The target was holo-[acyl-carrier-protein] synthase from Veillonellaceae.

Target sequence: MRCGIDIVQISRIEDMSMNHEKSLSRFFTEREIMYCRQRVRGQYASLAGIFAAKEAFFKALGTGFRKGKWTEVEIDHTDMGAPFFVFYGYYNQTAMALSGYMPALSISHDGDYAVAQVVWEIS

Starting nanobody, numbered sequentially along the chain: QLQLVESGGGLVQAGGSMRLSCAASGTIIDYYVGWHRQAPGKQRELVAKIYKTRPGYDDSVKGRFTISRDNTKNTVYLQMNSLKVEDTAVYYCAAVPVVPGGMIYWGQGTQVTVSS

The two are predicted to dock like this:
């Protein structure tokens, strides 16, 4: 079993979105951005949650972010709103080599903070 | 136990087209289904995926490949057009559950060989 947790300040993500729009596309896929923008009052909380999920994944991986791109770790959602990982490129190769199971992901936010937790069976 | 069987691979000339099929032994509604490929000496990479009606593509195949699904047949398709020699690989179907911590199911693979 591996785990990772990360906490992200929502106001920092809001600042990135408003003042550093190019940086947004370095960390988020188009689908992630579109998903968050549909959440009128919660868009920055949702973006912060996605960012925290990627950080939590890198912690659970045990190496941190080393190669590839942040957009190779994508968070998609079920129709009921539950988040799940989709991997591309280097992080797809790395994740599939490490386990036959997908990492479990949970995201929550309150106030100016978003938190994500990853639990991952390595088998 | 979900089982996946790929079909449709073979030999094709560059510029040609080919359609792969991935037949599942049960419902795939609660999965995203992806096509991966592995060329000799290279690592397995995601080529295309589909969840419900939302496809996604690796940049190397965007505009050339189309993924689709038929839920009544529990089958996912990969239409490959404008094939290049670098598309030569074993193509694998994968079903990835969207539930927390779910097991990934893989097919056995089908060879695609693109000759010049």
């Amino acid at each position: 079993m591996r785990c990772g947790i990360d906490i992200v300040q929502i106001s920092r993500i809001e600042d990135m979105s408003m003042n550093h729009e190019k940086s947004l596309s370095r960390f988020f896929t188009e689908r992630e951005i579109m998903y968050c923008r549909q959440r009128v009052r919660g868009q920055y909380a949702s973006l912060a949650g996605i960012f925290a999920a990627k950080e939590a994944f890198f912690k659970a991986l045990g190496t941190g972010f080393r190669k590839g791109k942040w957009t190779e770790v994508e968070i998609d959602h079920t129709d009921m709103g539950a988040p799940f990982f989709v991997f591309y490129g280097y992080y797809n190769q790395t994740a599939m080599a490490l386990s036959g199971y997908m990492p479990a992901l949970s995201i929550s936010h309150d106030g100016d903070y978003a938190v994500a937790q990853v639990v991952w069976e390595i088998s | 136990q979900l089982q996946l069987v790929e079909s449709g691979g073979g030999l094709v000339q560059a510029g040609g087209s080919m359609r792969l099929s991935c037949a599942a032994s049960g419902t795939i509604i609660d999965y995203y289904v992806g096509w991966h490929r592995q060329a000799p000496g290279k690592q397995r990479e995601l080529v295309a995926k589909i969840y419900k009606t939302r496809p996604g593509y690796d940049d190397s195949v965007k505009g050339r490949f189309t993924i689709s699904r038929d839920n009544t047949k529990n089958t996912v398709y990969l239409q490959m057009n404008s094939l290049k020699v670098e598309d030569t690989a074993v193509y694998y179907c994968a079903a990835v559950p969207v539930v927390p911590g779910g097991m990934i199911y893989w097919g056995q693979g089908t060879q695609v060989t693109v000759s010049s």

All structures and binding outcomes here were computed, and none was tested by experiment.

With threonine in place of Pro55 in CDR2 and tyrosine in place of Ile104 in CDR3, the binder was predicted to bind about as before. Both positions kept their backbone hydrogen bonds, to the target's Arg31 and Gly100 respectively, which may explain the tolerance. The tyrosine added contact with target Tyr101, while binder Lys49 lost its salt bridge to target Asp76. The starting design remained the parent sequence.

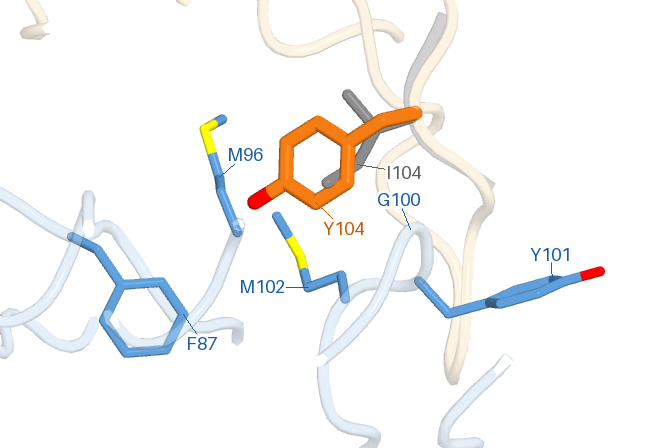
Tyrosine in place of Ile104 near target Met96, Gly100, Tyr101 and Met102, with the old side chain gray, the new one orange and target residues blue. Here and below, any dashes link polar atoms that lie close in one sampled model; a bond that most other predictions lack is treated as absent in the text.

Our calculations indicated that phenylalanine in place of Tyr32 in CDR1, with histidine in place of Gly101 in CDR3, strongly disfavored complex formation. The phenylalanine lay against target Phe84 and Val86, as the tyrosine had. The glycine had only grazed target residues 101 to 104, whereas the histidine reached target Val119. Added bulk in the loop or loss of the hydroxyl could have been responsible, and neither replacement was kept.

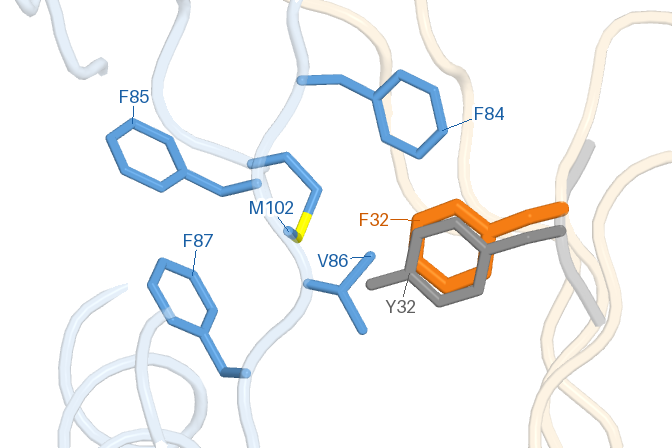
Phenylalanine in place of Tyr32, near target Phe84, Phe85 and Val86.

Valine in place of Ile104 left the modelled stability of the complex essentially unchanged. The shorter side chain no longer rested on target Gly100, but the backbone hydrogen bond to that residue and the packing against target Met96 and Met102 survived, and apparently sufficed. The parent sequence stayed the same.

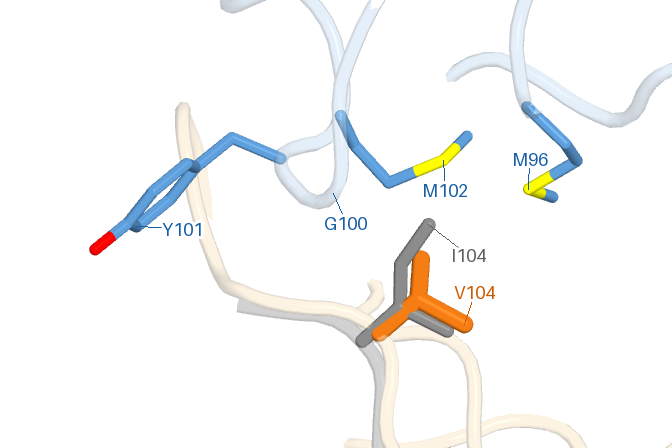
Valine in place of Ile104, near target Met96, Gly100 and Met102.

For arginine in place of Lys49, histidine in place of Arg54 and leucine in place of Ile104, the predicted effect on binding was favorable. In CDR2, Arg49 preserved the salt bridges to target Glu74 and Asp76 and added a hydrogen bond to target Tyr88. His54 traded a salt bridge with target Asp76 for a hydrogen bond and settled against target Arg31, plausibly easing the repulsion between two arginines. Leu104 shifted its packing from target Met96 and Gly100 to Tyr101. Their contributions could not be separated here, and all three entered the parent sequence.

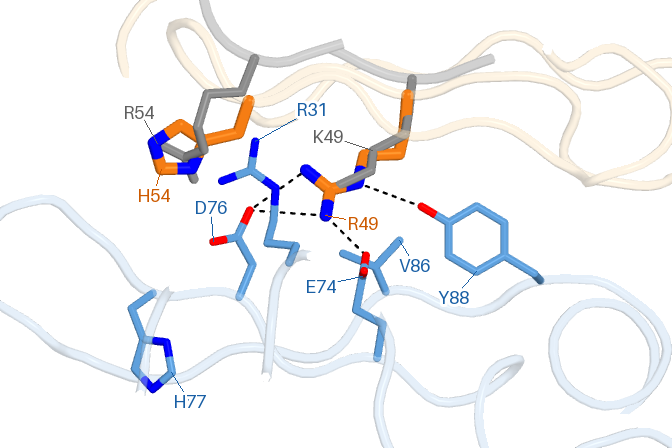
Arginine in place of Lys49 and histidine in place of Arg54, near target Arg31, Glu74, Asp76 and Tyr88.

According to the prediction, asparagine in place of Arg49, lysine in place of Asp58 and glutamine in place of Leu104 made the binder far worse at holding the target. The variant could not be placed reliably on the target, so its contacts were unknown, and it was dropped. It had removed both the positive charge facing target Glu74 and Asp76 and a hydrophobic partner of target Met102, either of which could have been costly. Binder Asp58 had made only glancing contact.

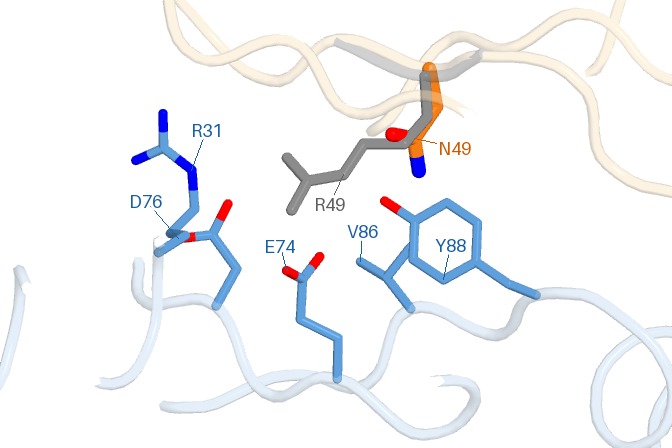
Asparagine in place of Arg49, laid onto the earlier design's pose near target Glu74, Asp76 and Tyr88.

Once lysine stood in place of Met103 and isoleucine in place of Leu104, the binder was predicted to bind more tightly. Lys103 leaned on target Tyr101 as the methionine had, presumably through its long hydrocarbon stem. Ile104 regained target Met96 and Gly100 while giving up Tyr101, and binder Pro100 gained contact with target Ala104. A closer CDR3 fit was a plausible explanation, and both replacements were carried forward.

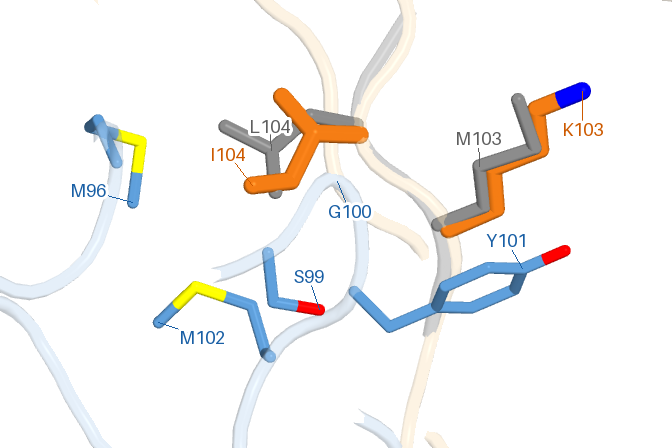
Lysine in place of Met103 and isoleucine in place of Leu104, near target Met96, Tyr101 and Met102.

Our calculations indicated that lysine in place of Arg49 disfavored complex formation. Lysine still paired with target Asp76 but lost the salt bridge to target Glu74 and the hydrogen bond to target Tyr88. Binder Pro55 also lost its backbone bond to target Arg31. Since the charge was unchanged, arginine's reach and multiple hydrogen bond donors probably mattered, and Arg49 stayed.

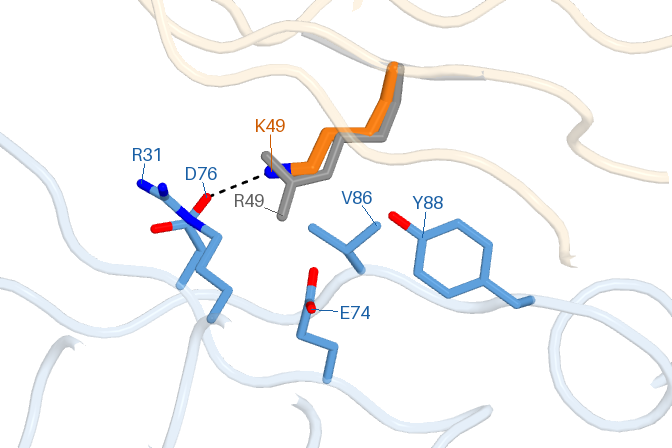
Lysine in place of Arg49, near target Glu74, Asp76 and Tyr88.

Glutamine in place of Tyr32 was computed to stabilize the complex. In the parent sequence, the tyrosine had touched target Phe84 and Val86 and hydrogen bonded to the backbone of target Phe85. Glutamine kept only the hydrogen bond, which its amide was well suited to make. Elsewhere, binder Leu46, Arg49 and His54 gained packing against target Asn92, Tyr88 and Asp76 respectively, although Arg49 lost its polar links to target Glu74 and Tyr88, and binder Val98 left target Thr78. The slimmer side chain may have let the binder settle differently, but these mixed changes did not fully explain the gain. Gln32 joined the parent sequence.

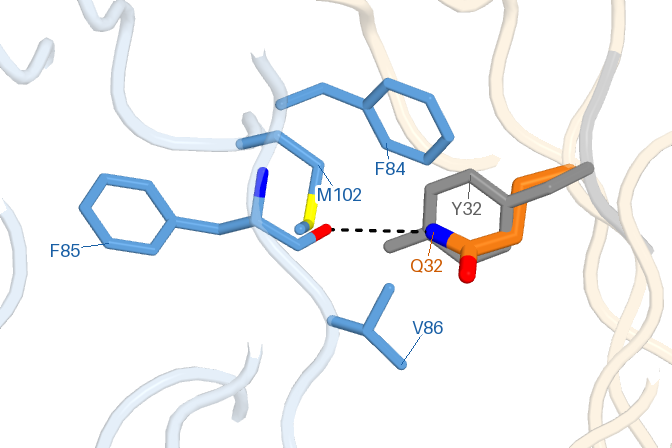
Glutamine in place of Tyr32, near target Phe84, Phe85 and Val86.

For tryptophan in place of Ile104, the predicted effect on binding was negligible. The large ring kept the isoleucine's contacts and added target Tyr101, while binder Leu46 parted from target Asn92. The site seemed to accept extra bulk without rewarding it, and Ile104 was retained.

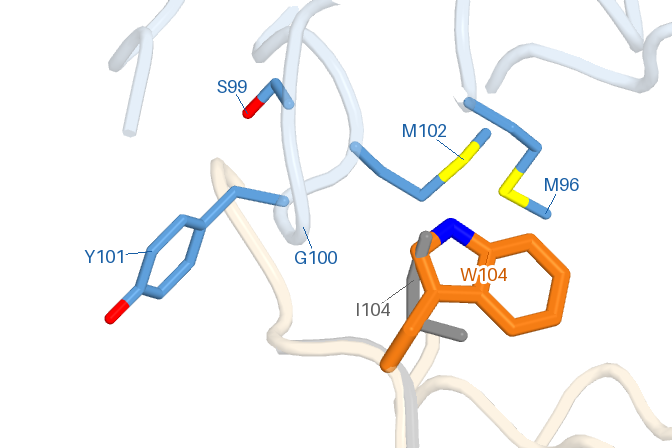
Tryptophan in place of Ile104, near target Met96, Tyr101 and Met102.

According to the prediction, glycine in place of Asp58, leucine in place of Val96 and aspartate in place of Gly101 made the binder no better or worse at holding the target. Gly58 made no lasting contact. Leu96 in CDR3 extended the valine's packing on target Met102 to target Met96, but Asp101 brought a negative charge near target Glu121. These effects may have offset each other, and the parent sequence was unchanged.

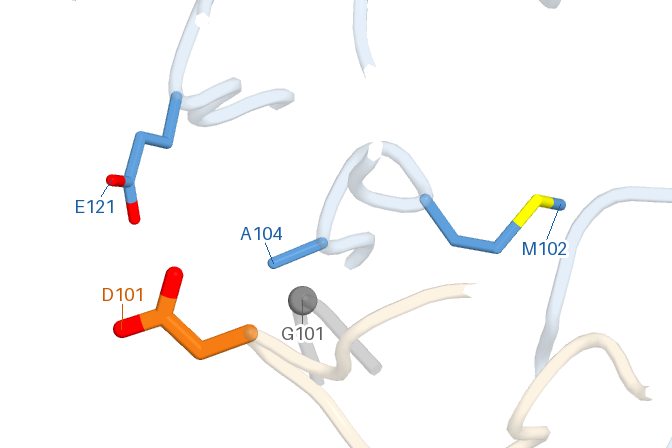
Aspartate in place of Gly101, near target Met102, Ala104 and Glu121.

With methionine in place of Gly56 in CDR2, the binder was predicted to bind much more loosely. The glycine had just brushed target Tyr88, whereas the methionine lay against target Arg31. Binder His54 lost its hydrogen bond to target Asp76, and binder Arg49 lost its packing on Tyr88, despite regaining the salt bridge to target Glu74. A large side chain here appeared to disturb its neighbors, and Gly56 stayed.

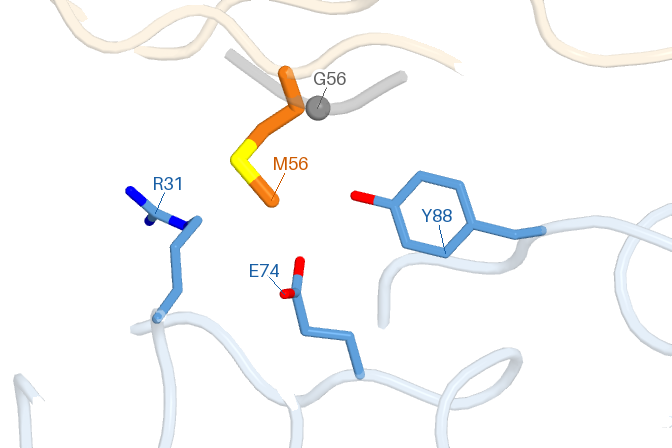
Methionine in place of Gly56, near target Arg31, Glu74 and Tyr88.

Our calculations indicated that serine in place of Gly102, with tryptophan in place of Ile104, was neutral toward complex formation. The two positions kept their backbone hydrogen bonds to target Met102 and Gly100 respectively, and the tryptophan still covered target Met96 and Met102. Main chain pairing can accommodate different side chains, which probably accounted for the tolerance. Neither replacement was adopted.

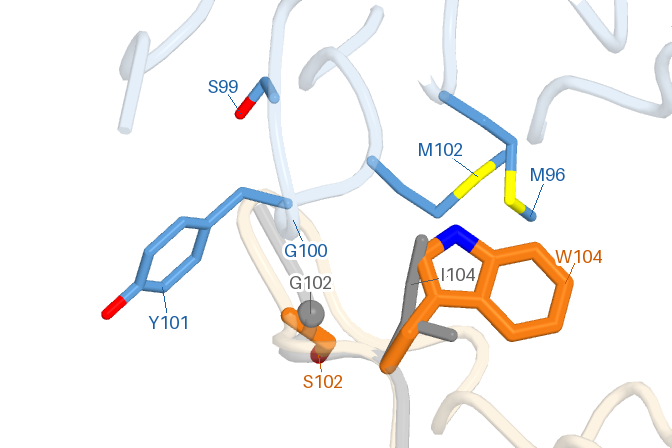
Serine in place of Gly102 and tryptophan in place of Ile104, near target Met96, Gly100 and Met102.

Tryptophan in place of His54, glutamine in place of Pro55 and tryptophan in place of Val98 greatly destabilized the modelled complex. Trp54 touched target Arg31 and Met34 but lacked the hydrogen bond to target Asp76, and Gln55 lost the backbone bond to Arg31. Trp98 in CDR3 left target Phe84 for Thr78 and Ala82, while binder Gln32 lost its bond to target Phe85. The two bulky rings may have displaced these polar contacts, though no replacement was tested alone. The variant was set aside.

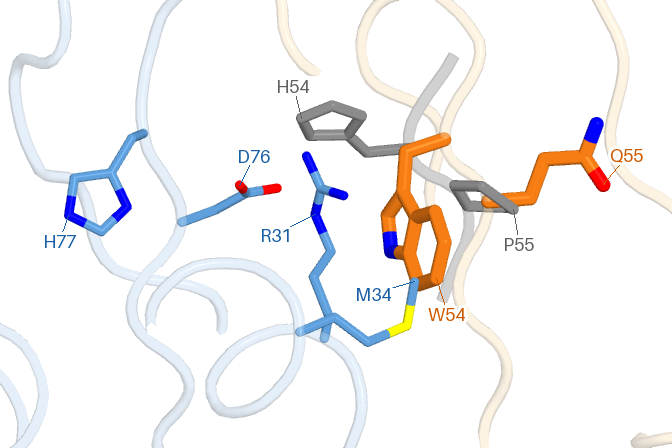
Tryptophan in place of His54 and glutamine in place of Pro55, near target Arg31, Met34 and Asp76.

For alanine in place of Tyr51, glutamate in place of Gly56 and leucine in place of Pro100, the predicted effect on binding was strongly unfavorable. Alanine was too short to reproduce the CDR2 tyrosine's packing against target Thr78 and Phe84. Glu56 met target Tyr88 but sat near the likewise negative target Glu74, and binder His54 again lost its hydrogen bond to target Asp76. Leu100, like the proline, hardly reached the target. The CDR2 replacements were therefore the likelier causes, and none of the three was kept.

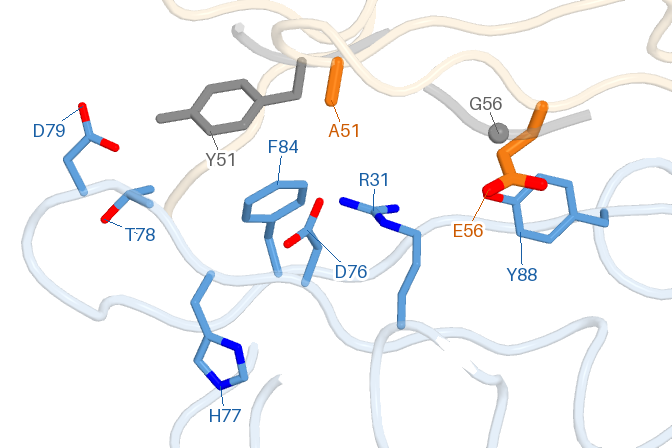
Alanine in place of Tyr51 and glutamate in place of Gly56, near target Asp76, Thr78, Phe84 and Tyr88.

According to the prediction, arginine in place of Lys103 made no real difference to the binder's hold on the target. Both long, positive side chains rested on target Tyr101 without forming a salt bridge, so arginine seemed to have little to add. The parent sequence kept its lysine.

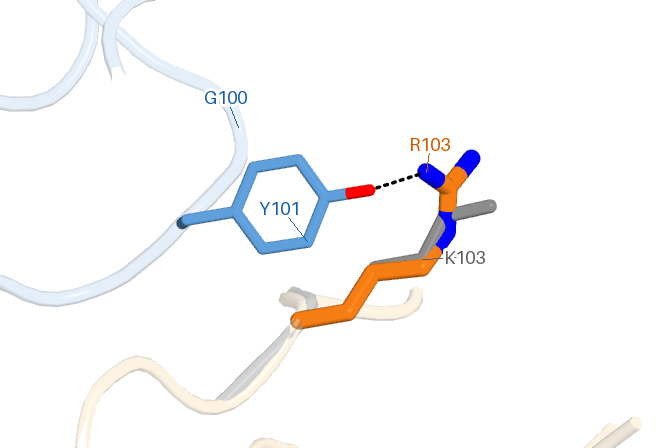
Arginine in place of Lys103, near target Gly100 and Tyr101.

With phenylalanine in place of Lys103, the binder was expected to bind about as before. The ring made contact with the same target Tyr101, suggesting that this position did not need a charge. Lys103 was retained.

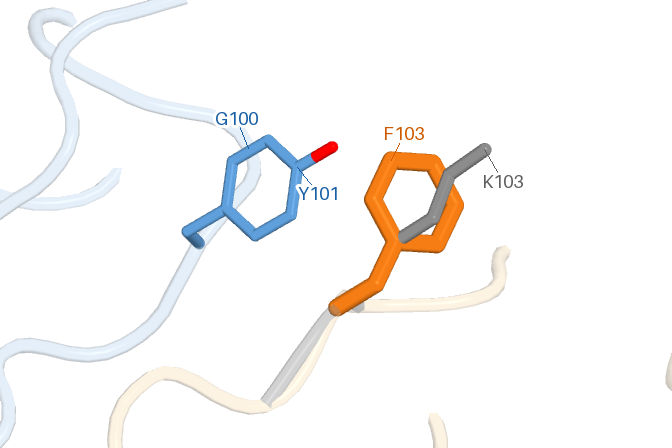
Phenylalanine in place of Lys103, near target Gly100 and Tyr101.

The best design overall carried glutamine in place of Tyr32, arginine in place of Lys49, histidine in place of Arg54 and lysine in place of Met103, with position 104 back at isoleucine. Its interface was modelled with confidence, and its predicted binding was far better than that of the start.

Final sequence: QLQLVESGGGLVQAGGSMRLSCAASGTIIDYQVGWHRQAPGKQRELVARIYKTHPGYDDSVKGRFTISRDNTKNTVYLQMNSLKVEDTAVYYCAAVPVVPGGKIYWGQGTQVTVSS

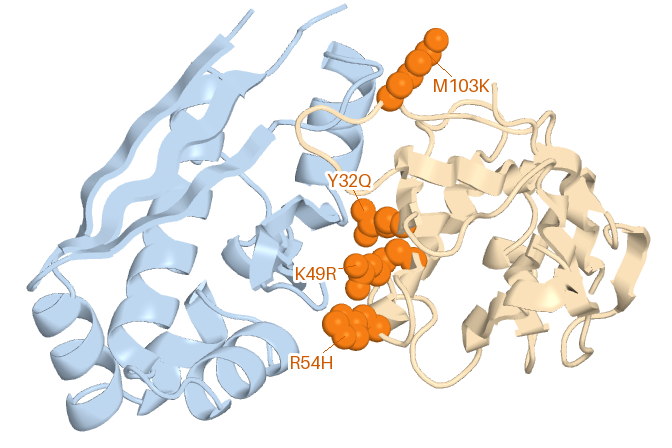
The whole final complex, with the target pale blue, the binder pale orange and the side chains that differ from the start as orange spheres.

Against this target, the predictions favored a CDR2 matched to a mostly acidic patch that also held a positive residue. That meant arginine rather than lysine at binder position 49, facing target Asp76, along with Lys52 paired with target Asp79 and a modest hydrogen bonding residue such as His54 beside target Arg31. Binder Tyr51 and Val98 covered target Phe84, while glutamine at binder position 32 was preferred to tyrosine as a partner for the backbone of target Phe85.

In CDR3, the favored designs paired the backbone at positions 102 and 104 with target Met102 and Gly100. Hydrophobic side chains of many sizes were tolerated at binder position 104, and long or aromatic ones at 103. The predictions argued against a large side chain in place of binder Gly56. Less certainly, because the replacements came in groups, they also argued against tryptophans at binder positions 54 and 98, removal of the Tyr51 ring, phenylalanine at 32 together with histidine at 101, and neutral polar residues at 49 and 104.